Residue replacements in an antibody Fv against a gamma-butyrobetaine hydroxylase-like domain

The target is a gamma-butyrobetaine hydroxylase-like domain-containing protein from Ferrovibrio sp.

Target sequence: MLLAMAAAAVQPDFSGADAPDEIILGDDGRRLELRFPDDAGLAVDADTLRAACRCAWCTKAKVEGAFPGGFSGLRITQIRPIGTYAVNLHFSDGHDRGVFPWSYLRQIAAPGG

Starting Fv, with heavy (HC) and light (LC) chains each numbered sequentially: VH: EVQLVESGGGLVQPGGSLRLSCAASGFDVDDYFIHWVRQAPGKGLEWVGWILASFGDTDYADSVKGRFTISADTSKNTAYLQMNSLRAEDTAVYYCAREFQGLDYWGQGTLVTVSS VL: DIQMTQSPSSLSASVGDRVTITCRASQDIKNWLAWYQQKPGKAPKLLIYSASSLQSGVPSRFSGSGSGTDFTLTISSLQPEDFATYYCQQSYSLPLTFGQGTKVEIK

In silico complex, binder last:
């Protein structure tokens, strides 16, 4: 377990050309907040991130029609960097396989995306 | 047990093509960045490129851009390196490696020799 | 591209010696630095990630230090199985780049 999260306070040092300046776990783990250089901050709730997971298990579940129709009340319990290009997110439902590239996080957080 | 096994290396003439395979076991290949790294005989390590199969994202070293293509077949839990327009300087042992924190698991390597 | 320069290119040492290998980045890479060990005919093996974090299963005689541009791998008491070539590697930006290697030989 590389990161243990307290509410709102954990800020892993992600650095690199495409990485955000800050990653803040807000609302007691219910929201991921990203601050990029020269950009306004972005925020995504944990339920949205969990629904957007593209890991092998989630992809299979979606193809087979077994993926849940929605998620409610989830928290992010751990953020684990993968190089300077992505994070692995662990969720309070025990799901820990999701990889989220920075560009994908921006898409999820963007209006309409 | 996490394991990666490369295959498909061999002797090929300049301008030829070859496809390498990286078969993964003990983890799902589309959940990790899979890197290709090569080592010319008696030389150091050179990064070739990577894939994140769940997104179809790839990137390449300038020395191989336009000639090499990385892909994956998630049903076979295997990544591939398609090498086209091969040159003598592409002669190397080719490794695939998984990234977690650092490149924590590597295959045994497969030798590619580009020679007339 | 970020260039990684290792020093020395080779060294000879005896079992029990303290060995220090340095790695210099051409720009600030913060702590995004890994160290690998490679024995002849074998794949590299990860020793250290994030400049100073010891990979699981790696003996505690290996340690890493540094940040920014200057990094050090230390073997506190060299063992017979430590004769190998060592590489640093930055993961701060693409393309990933390696140092040219440091060969540690028996004396």
């Amino acid at each position: 377990m590389l990161l243990a999260m307290a509410a709102a306070a954990v800020q892993p040092d992600f650095s690199g050309a495409d990485a955000p300046d800050e990653i803040i776990l807000g609302d007691d783990g219910r929201r991921l907040e990203l601050r990029f250089p020269d950009d306004a901050g972005l925020a995504v709730d944990a339920d949205t991130l969990r629904a957007a997971c593209r890991c092998a298990w989630c992809t299979k579940a979606k193809v087979e029609g077994a993926f849940p129709g929605g998620f409610s009340g989830l928290r992010i319990t751990q953020i684990r960097p993968i190089g300077t290009y992505a994070v692995n997110l662990h969720f309070s439902d025990g799901h820990d396989r999701g990889v989220f590239p920075w560009s994908y996080l921006r898409q999820i957080a963007a209006p309409g995306g | 047990e996490v394991q990666l096994v490369e295959s498909g290396g061999g002797l090929v003439q300049p301008g030829g093509s070859l496809r390498l395979s990286c078969a993964a076991s003990g983890f799902d290949v589309d959940d990790y960045f899979i890197h290709w790294v090569r080592q010319a005989p008696g030389k150091g390590l050179e990064w070739v490129g990577w894939i994140l199969a769940s997104f179809g994202d790839t990137d390449y070293a300038d020395s191989v851009k336009g000639r090499f293509t990385i892909s994956a077949d998630t049903s076979k839990n295997t990544a591939y390196l398609q090498m086209n327009s091969l040159r003598a300087e592409d002669t190397a042992v080719y490794y695939c490696a998984r990234e977690f924190q650092g490149l924590d698991y590597w295959g045994q390597g497969t030798l590619v020799t580009v020679s007339s | 591209d970020i260039q990684m320069t290792q020093s020395p290119s080779s060294l000879s040492a005896s079992v029990g010696d303290r060995v220090t290998i340095t790695c210099r980045a051409s720009q600030d890479i913060k702590n995004w630095l890994a160290w690998y060990q490679q024995k002849p005919g074998k794949a590299p093996k990860l020793l250290i990630y994030s400049a100073s974090s010891l990979q699981s299963g790696v003996p505690s005689r290996f340690s890493g230090s540094g940040s920014g541009t200057d990094f050090t791998l230390t073997i506190s008491s060299l063992q017979p199985e430590d004769f190998a070539t060592y590489y640093c590697q930055q993961s701060y930006s693409l393309p990933l780049t390696f140092g040219q290697g440091t060969k540690v030989e028996i004396k």

All structures and effects described here are predictions from a structural model and have not been verified by experiment.

Trial 1. Owing to HC F55K and HC F100E, the complex is predicted to weaken greatly. In the parent, here the starting Fv, HC F55 in CDR-H2 rests against target R54, P101 and Y104, and HC F100 in CDR-H3 lies against target R80. The variant cannot be placed reliably on the target. Trading rings for charges probably costs nonpolar contact, though neither replacement is tested alone.

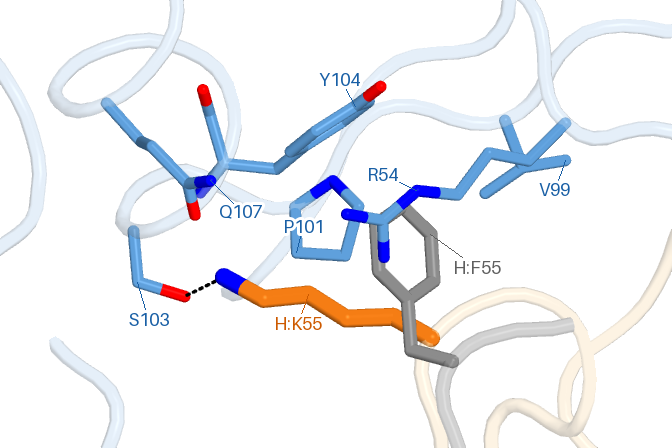
HC F55K near target R54, P101 and Y104, with the old side chain gray, the new one orange and target residues blue. Here and below, any dashes link polar atoms that lie close in one sampled model; a bond that most other predictions lack is treated as absent in the text.

Trial 2. In the variant with HC D31E and LC Y49R, the predicted interaction is weakened. HC D31 in CDR-H1 forms a salt bridge with target R97 and a hydrogen bond to the target A56 backbone. The longer glutamate keeps the bridge, but the backbone bond passes to HC D30, and HC E99 loses its hydrogen bond to target Y85. Framework position LC 49 makes no lasting contact with either side chain, although its influence cannot be excluded.

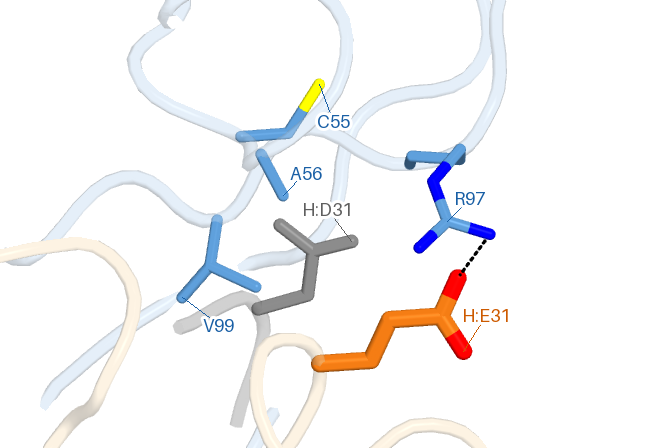
HC D31E beside target A56 and R97.

Trial 3. The modelled interaction between the target and the HC F33P variant suffers. HC F33 in CDR-H1 covers target strand residues I82, Y85 and A86, whereas proline reaches only I82. This nonpolar patch appears to need a large side chain, and proline may also constrain the loop. The parent stands.

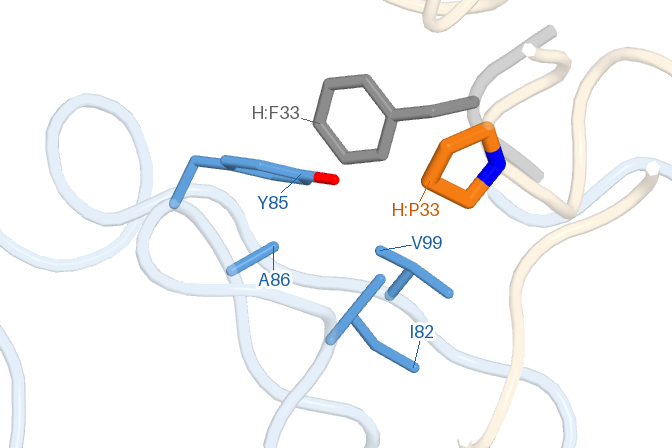
HC F33P facing target I82, Y85 and A86.

Trial 4. With HC E99P and LC L96W, predicted binding comes out far weaker than for the parent. HC E99 in CDR-H3 contacts target I82 and Y85 and hydrogen-bonds to the latter, while LC L96 in CDR-L3 only grazes that tyrosine. The model finds no dependable arrangement for the variant. Proline could distort its loop and tryptophan could crowd the site, but their effects are not separated.

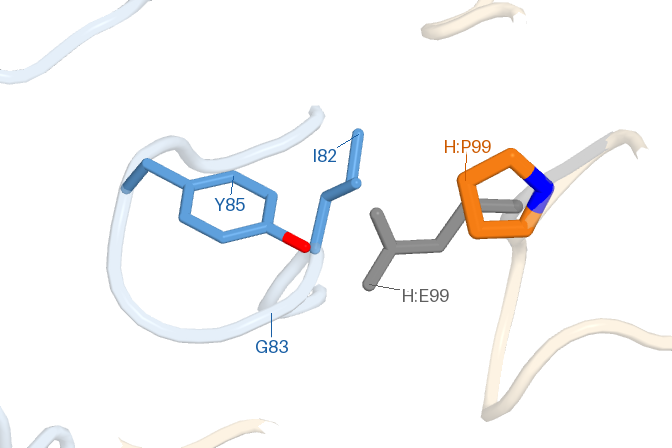
HC E99P near target I82, G83 and Y85, with the variant laid onto the parent's pose.

Trial 5. Owing to LC W32M, the modelled complex strengthens, and the variant becomes the parent. LC W32 in CDR-L1 touches target P81, G83 and T84, and the slimmer methionine keeps only the last two. LC L94 gains contact with target Y85, while LC S91 loses a hydrogen bond to target T84. A flexible side chain may let the neighboring loops settle, but the contacts do not clearly explain the gain.

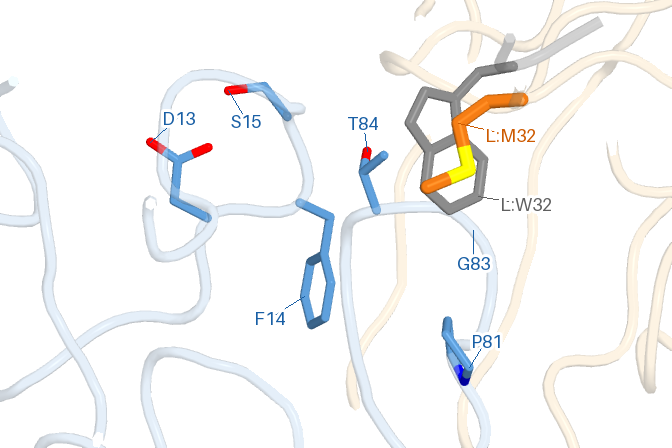
LC W32M beside target P81, G83 and T84.

Trial 6. In the LC S91L variant, the interaction is predicted to be weakened. In the current parent, LC S91 in CDR-L3 is linked to target T84 by a hydrogen bond between the two backbones. Leucine lacks this bond and only brushes target G83, T84 and Y85. Its bulk probably hinders the close approach of the main chains.

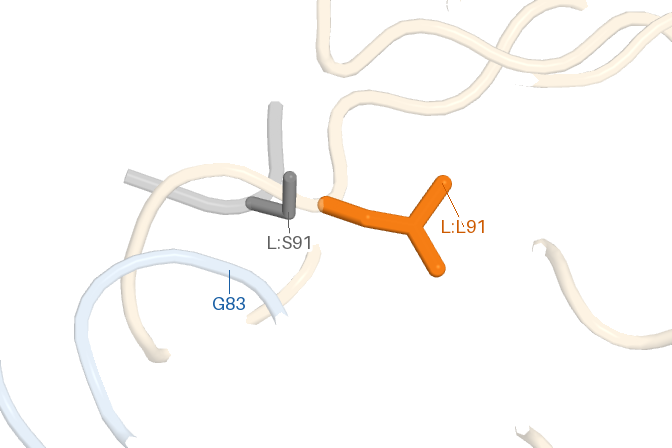
LC S91L next to target G83.

Trial 7. The computed interaction between the target and the variant with HC Y32H and HC F33L suffers. HC 32 has no persistent contact before or after. HC F33 now spans target F14, I82, Y85 and A86, and leucine retains only I82 and Y85. CDR-L1 gains contacts with target D13 and S15, but the backbones of HC F100 and LC Y92 lose their bonds to target R80 and T84, respectively. The reduced coverage echoes trial 3, although the histidine may contribute.

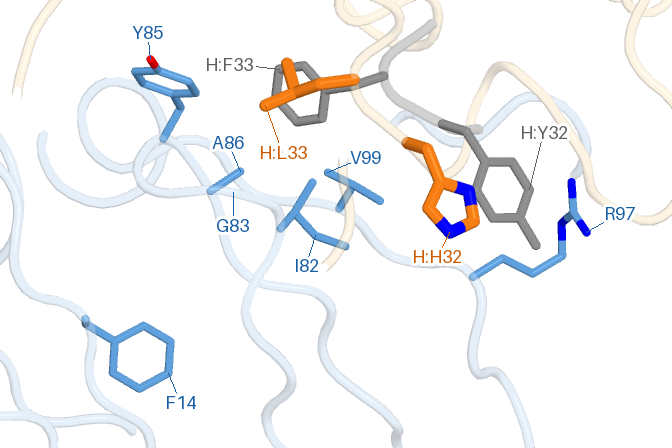
HC F33L and HC Y32H near target F14, I82, Y85 and A86.

Trial 8. With HC Y32K and HC S54R, binding is expected to be much weaker than for the parent. HC Y32 holds no regular contact, and HC S54 in CDR-H2 sits against the target's own R54. No trustworthy binding geometry emerges for the variant. Repulsion is plausible, since the pair adds positive charge near target R54 and R97.

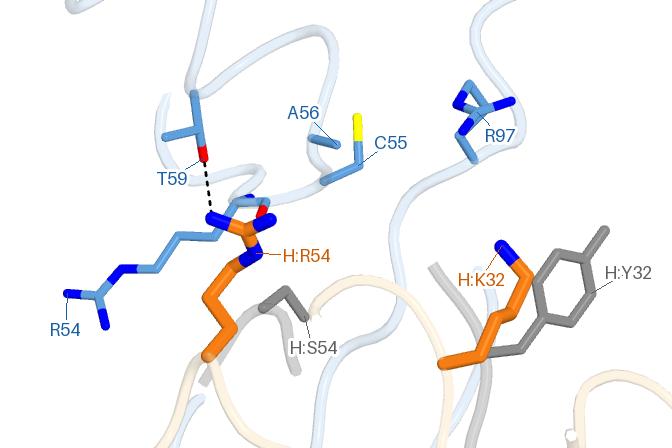
HC S54R and HC Y32K near target R54, A56 and R97.

Trial 9. Owing to HC F55I and LC Y92I, the predicted complex weakens. The Fv changes position, and HC I55 meets target F14 in place of R54, P101 and Y104. LC Y92 in CDR-L3 touches target T84 and bonds to it through its backbone, whereas isoleucine lies against target G16 and A17, with a main-chain bond to G16. New polar contacts form, including a salt bridge from HC D30 to target R97. Losing the ring at HC 55 may outweigh them, but that replacement is not isolated.

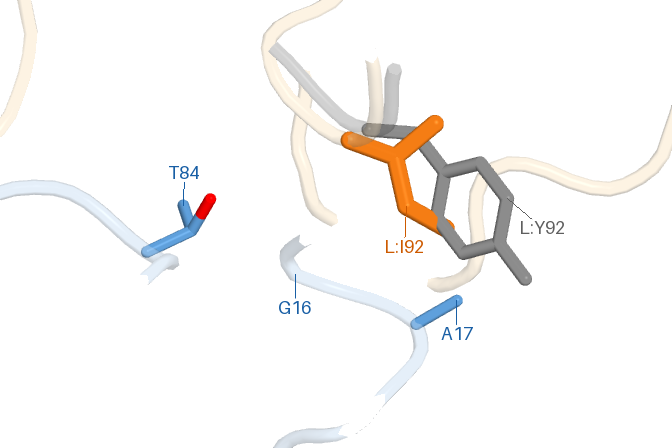
LC Y92I near target G16, A17 and T84, with the parent laid onto the new pose.

Trial 10. In the variant with LC M32W and LC S91A, the modelled interaction is weakened. Tryptophan regains target P81 alongside G83 and T84, and alanine still bonds to T84 through its backbone. HC F100 loses its backbone bond to target R80. Trial 5 favors methionine in this arrangement, so the reversal may account for the loss, leaving the effect of alanine uncertain.

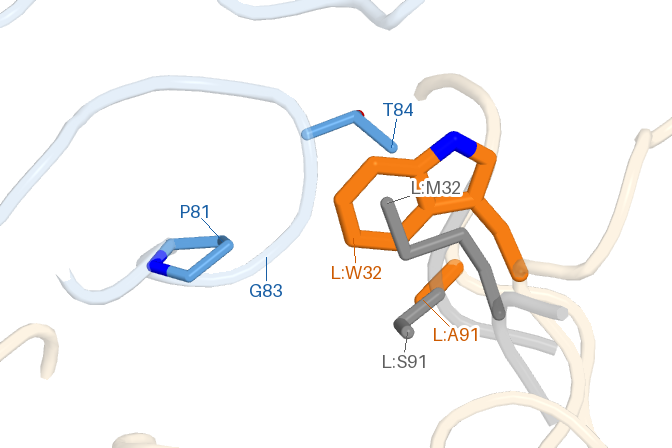
LC M32W and LC S91A beside target P81, G83 and T84.

Trial 11. The predicted interaction between the target and the variant with HC D31I and LC Y92M benefits, and both are carried forward. HC D31 touches target C55 and bonds to the A56 backbone, whereas isoleucine lies against target R97 and V99. As the Fv repositions, HC D30 takes over the A56 bond and forms a salt bridge with R97, and HC Y32 bonds to target R80. LC 92 moves from target T84 to A17, gaining a main-chain bond with G16. The light-chain move resembles trial 9, but with HC F55 retained. Isoleucine plausibly suits the valine and the arginine's aliphatic stem, though neither replacement can be credited alone.

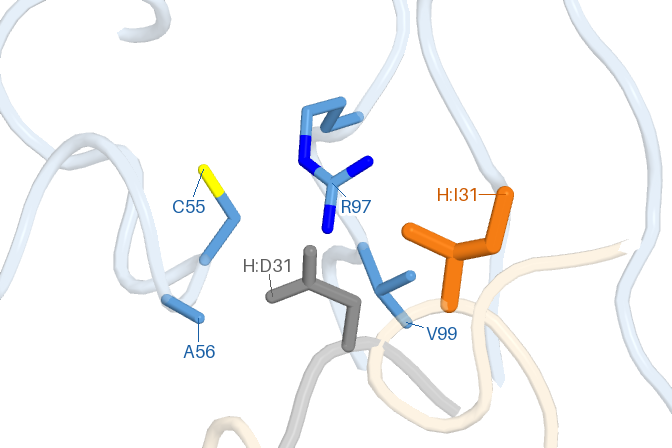
HC D31I among target C55, A56, R97 and V99.

Trial 12. With HC D57Y, computed binding comes out stronger than for the parent, which this variant succeeds. HC D57 in CDR-H2 touches only target F14, while tyrosine extends along target loop residues Q11, P12 and F14. The HC T58 backbone gains a hydrogen bond to Q11. A flat ring suits proline and phenylalanine surfaces, which probably outweighs the loss of contact between HC E99 and target Y85.

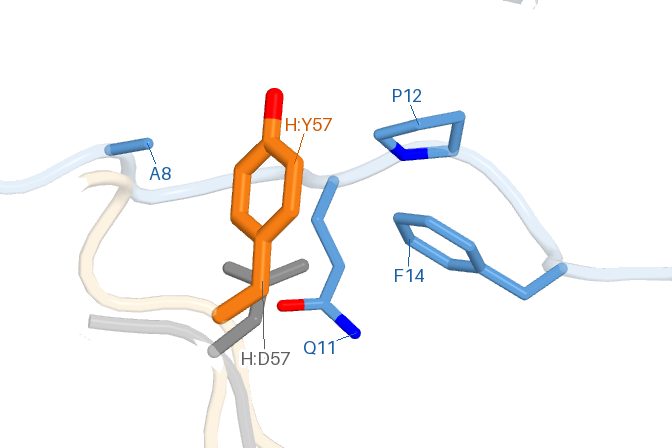
HC D57Y beside target Q11, P12 and F14.

Trial 13. Owing to HC D28E and HC L52G, the complex is expected to weaken. Glutamate at HC 28 in CDR-H1 keeps the salt bridge to target R97 but no longer nestles against it. Glycine in CDR-H2 removes the contact of HC L52 with target V99. HC F33 and HC F55 move onto that valine, but HC I31 leaves it, and hydrogen bonds to target A56 and Q11 disappear. The missing leucine may loosen the site, though the glutamate could share responsibility.

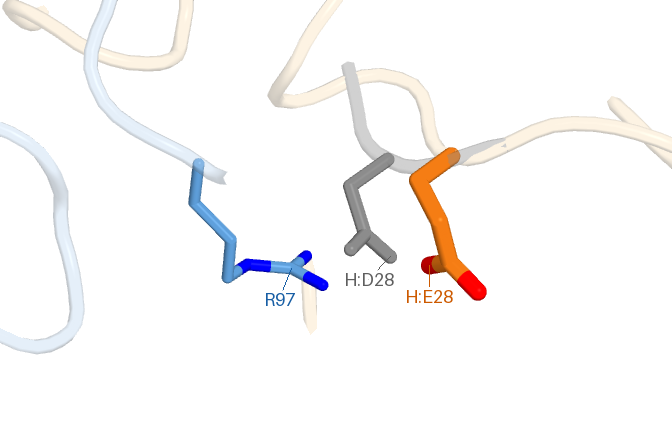
HC D28E next to target R97.

Trial 14. In the LC M32W variant, the predicted interaction is preserved at about the parent's level, and methionine stays. Since the repositioning, LC M32 lies against target G16 and T84. Tryptophan keeps both contacts and adds a hydrogen bond to the G16 backbone, without evident benefit. The earlier preference for methionine thus seems to depend on the surrounding interface.

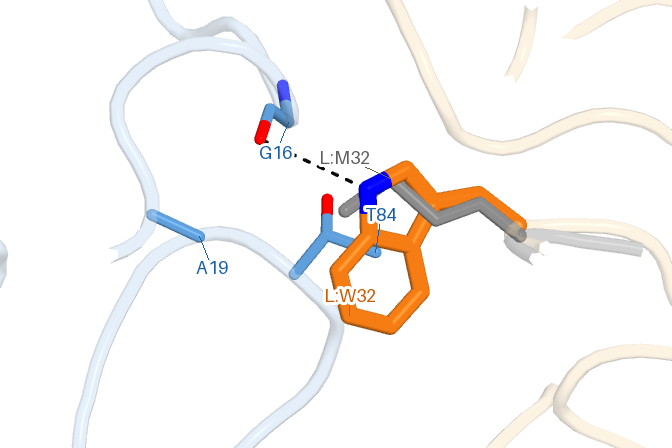
LC M32W near target G16, A19 and T84.

Trial 15. The modelled interaction between the target and the HC Y57L variant suffers greatly. Leucine sustains none of the tyrosine's contacts with target Q11, P12 and F14, and the bond from HC T58 to Q11 is lost. Hydrophobicity alone appears insufficient here, and the reach and flat face of the ring probably matter.

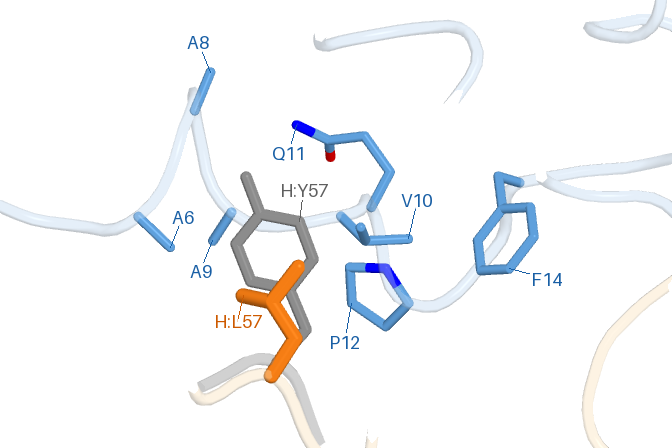
HC Y57L near target Q11, P12 and F14.

The best design is that of trial 12, carrying HC D31I, HC D57Y, LC W32M and LC Y92M. Its interface is modelled with confidence, and it is predicted to bind far better than the starting Fv.

Final sequence: VH: EVQLVESGGGLVQPGGSLRLSCAASGFDVDIYFIHWVRQAPGKGLEWVGWILASFGYTDYADSVKGRFTISADTSKNTAYLQMNSLRAEDTAVYYCAREFQGLDYWGQGTLVTVSS VL: DIQMTQSPSSLSASVGDRVTITCRASQDIKNMLAWYQQKPGKAPKLLIYSASSLQSGVPSRFSGSGSGTDFTLTISSLQPEDFATYYCQQSMSLPLTFGQGTKVEIK

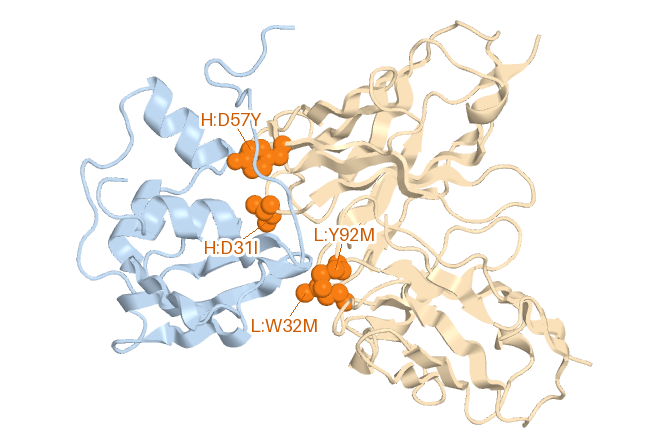
The final complex, with the target pale blue, the Fv pale orange and side chains that differ from the start as orange spheres.

For this target, the predictions favor aromatic side chains on its nonpolar patches. The clearest cases are HC Y57 against target Q11, P12 and F14, and HC F33 against target F14, I82, Y85 and A86. Paired replacements also suggest keeping HC F55 against target R54, P101 and Y104, and HC F100 along target R80 to I82. Target R97 is matched by the acidic HC D28 and D30, and target V99 by the aliphatic HC I31 and L52. On the light chain, the favored arrangement has a small residue at LC 91 near target T84, methionine or tryptophan at LC 32, and methionine at LC 92 against target G16 and A17. The predictions argue against shrinking the contacting rings or adding bulk at LC 91 and, less certainly, against proline at HC 99 or positive charge near target R54 and R97.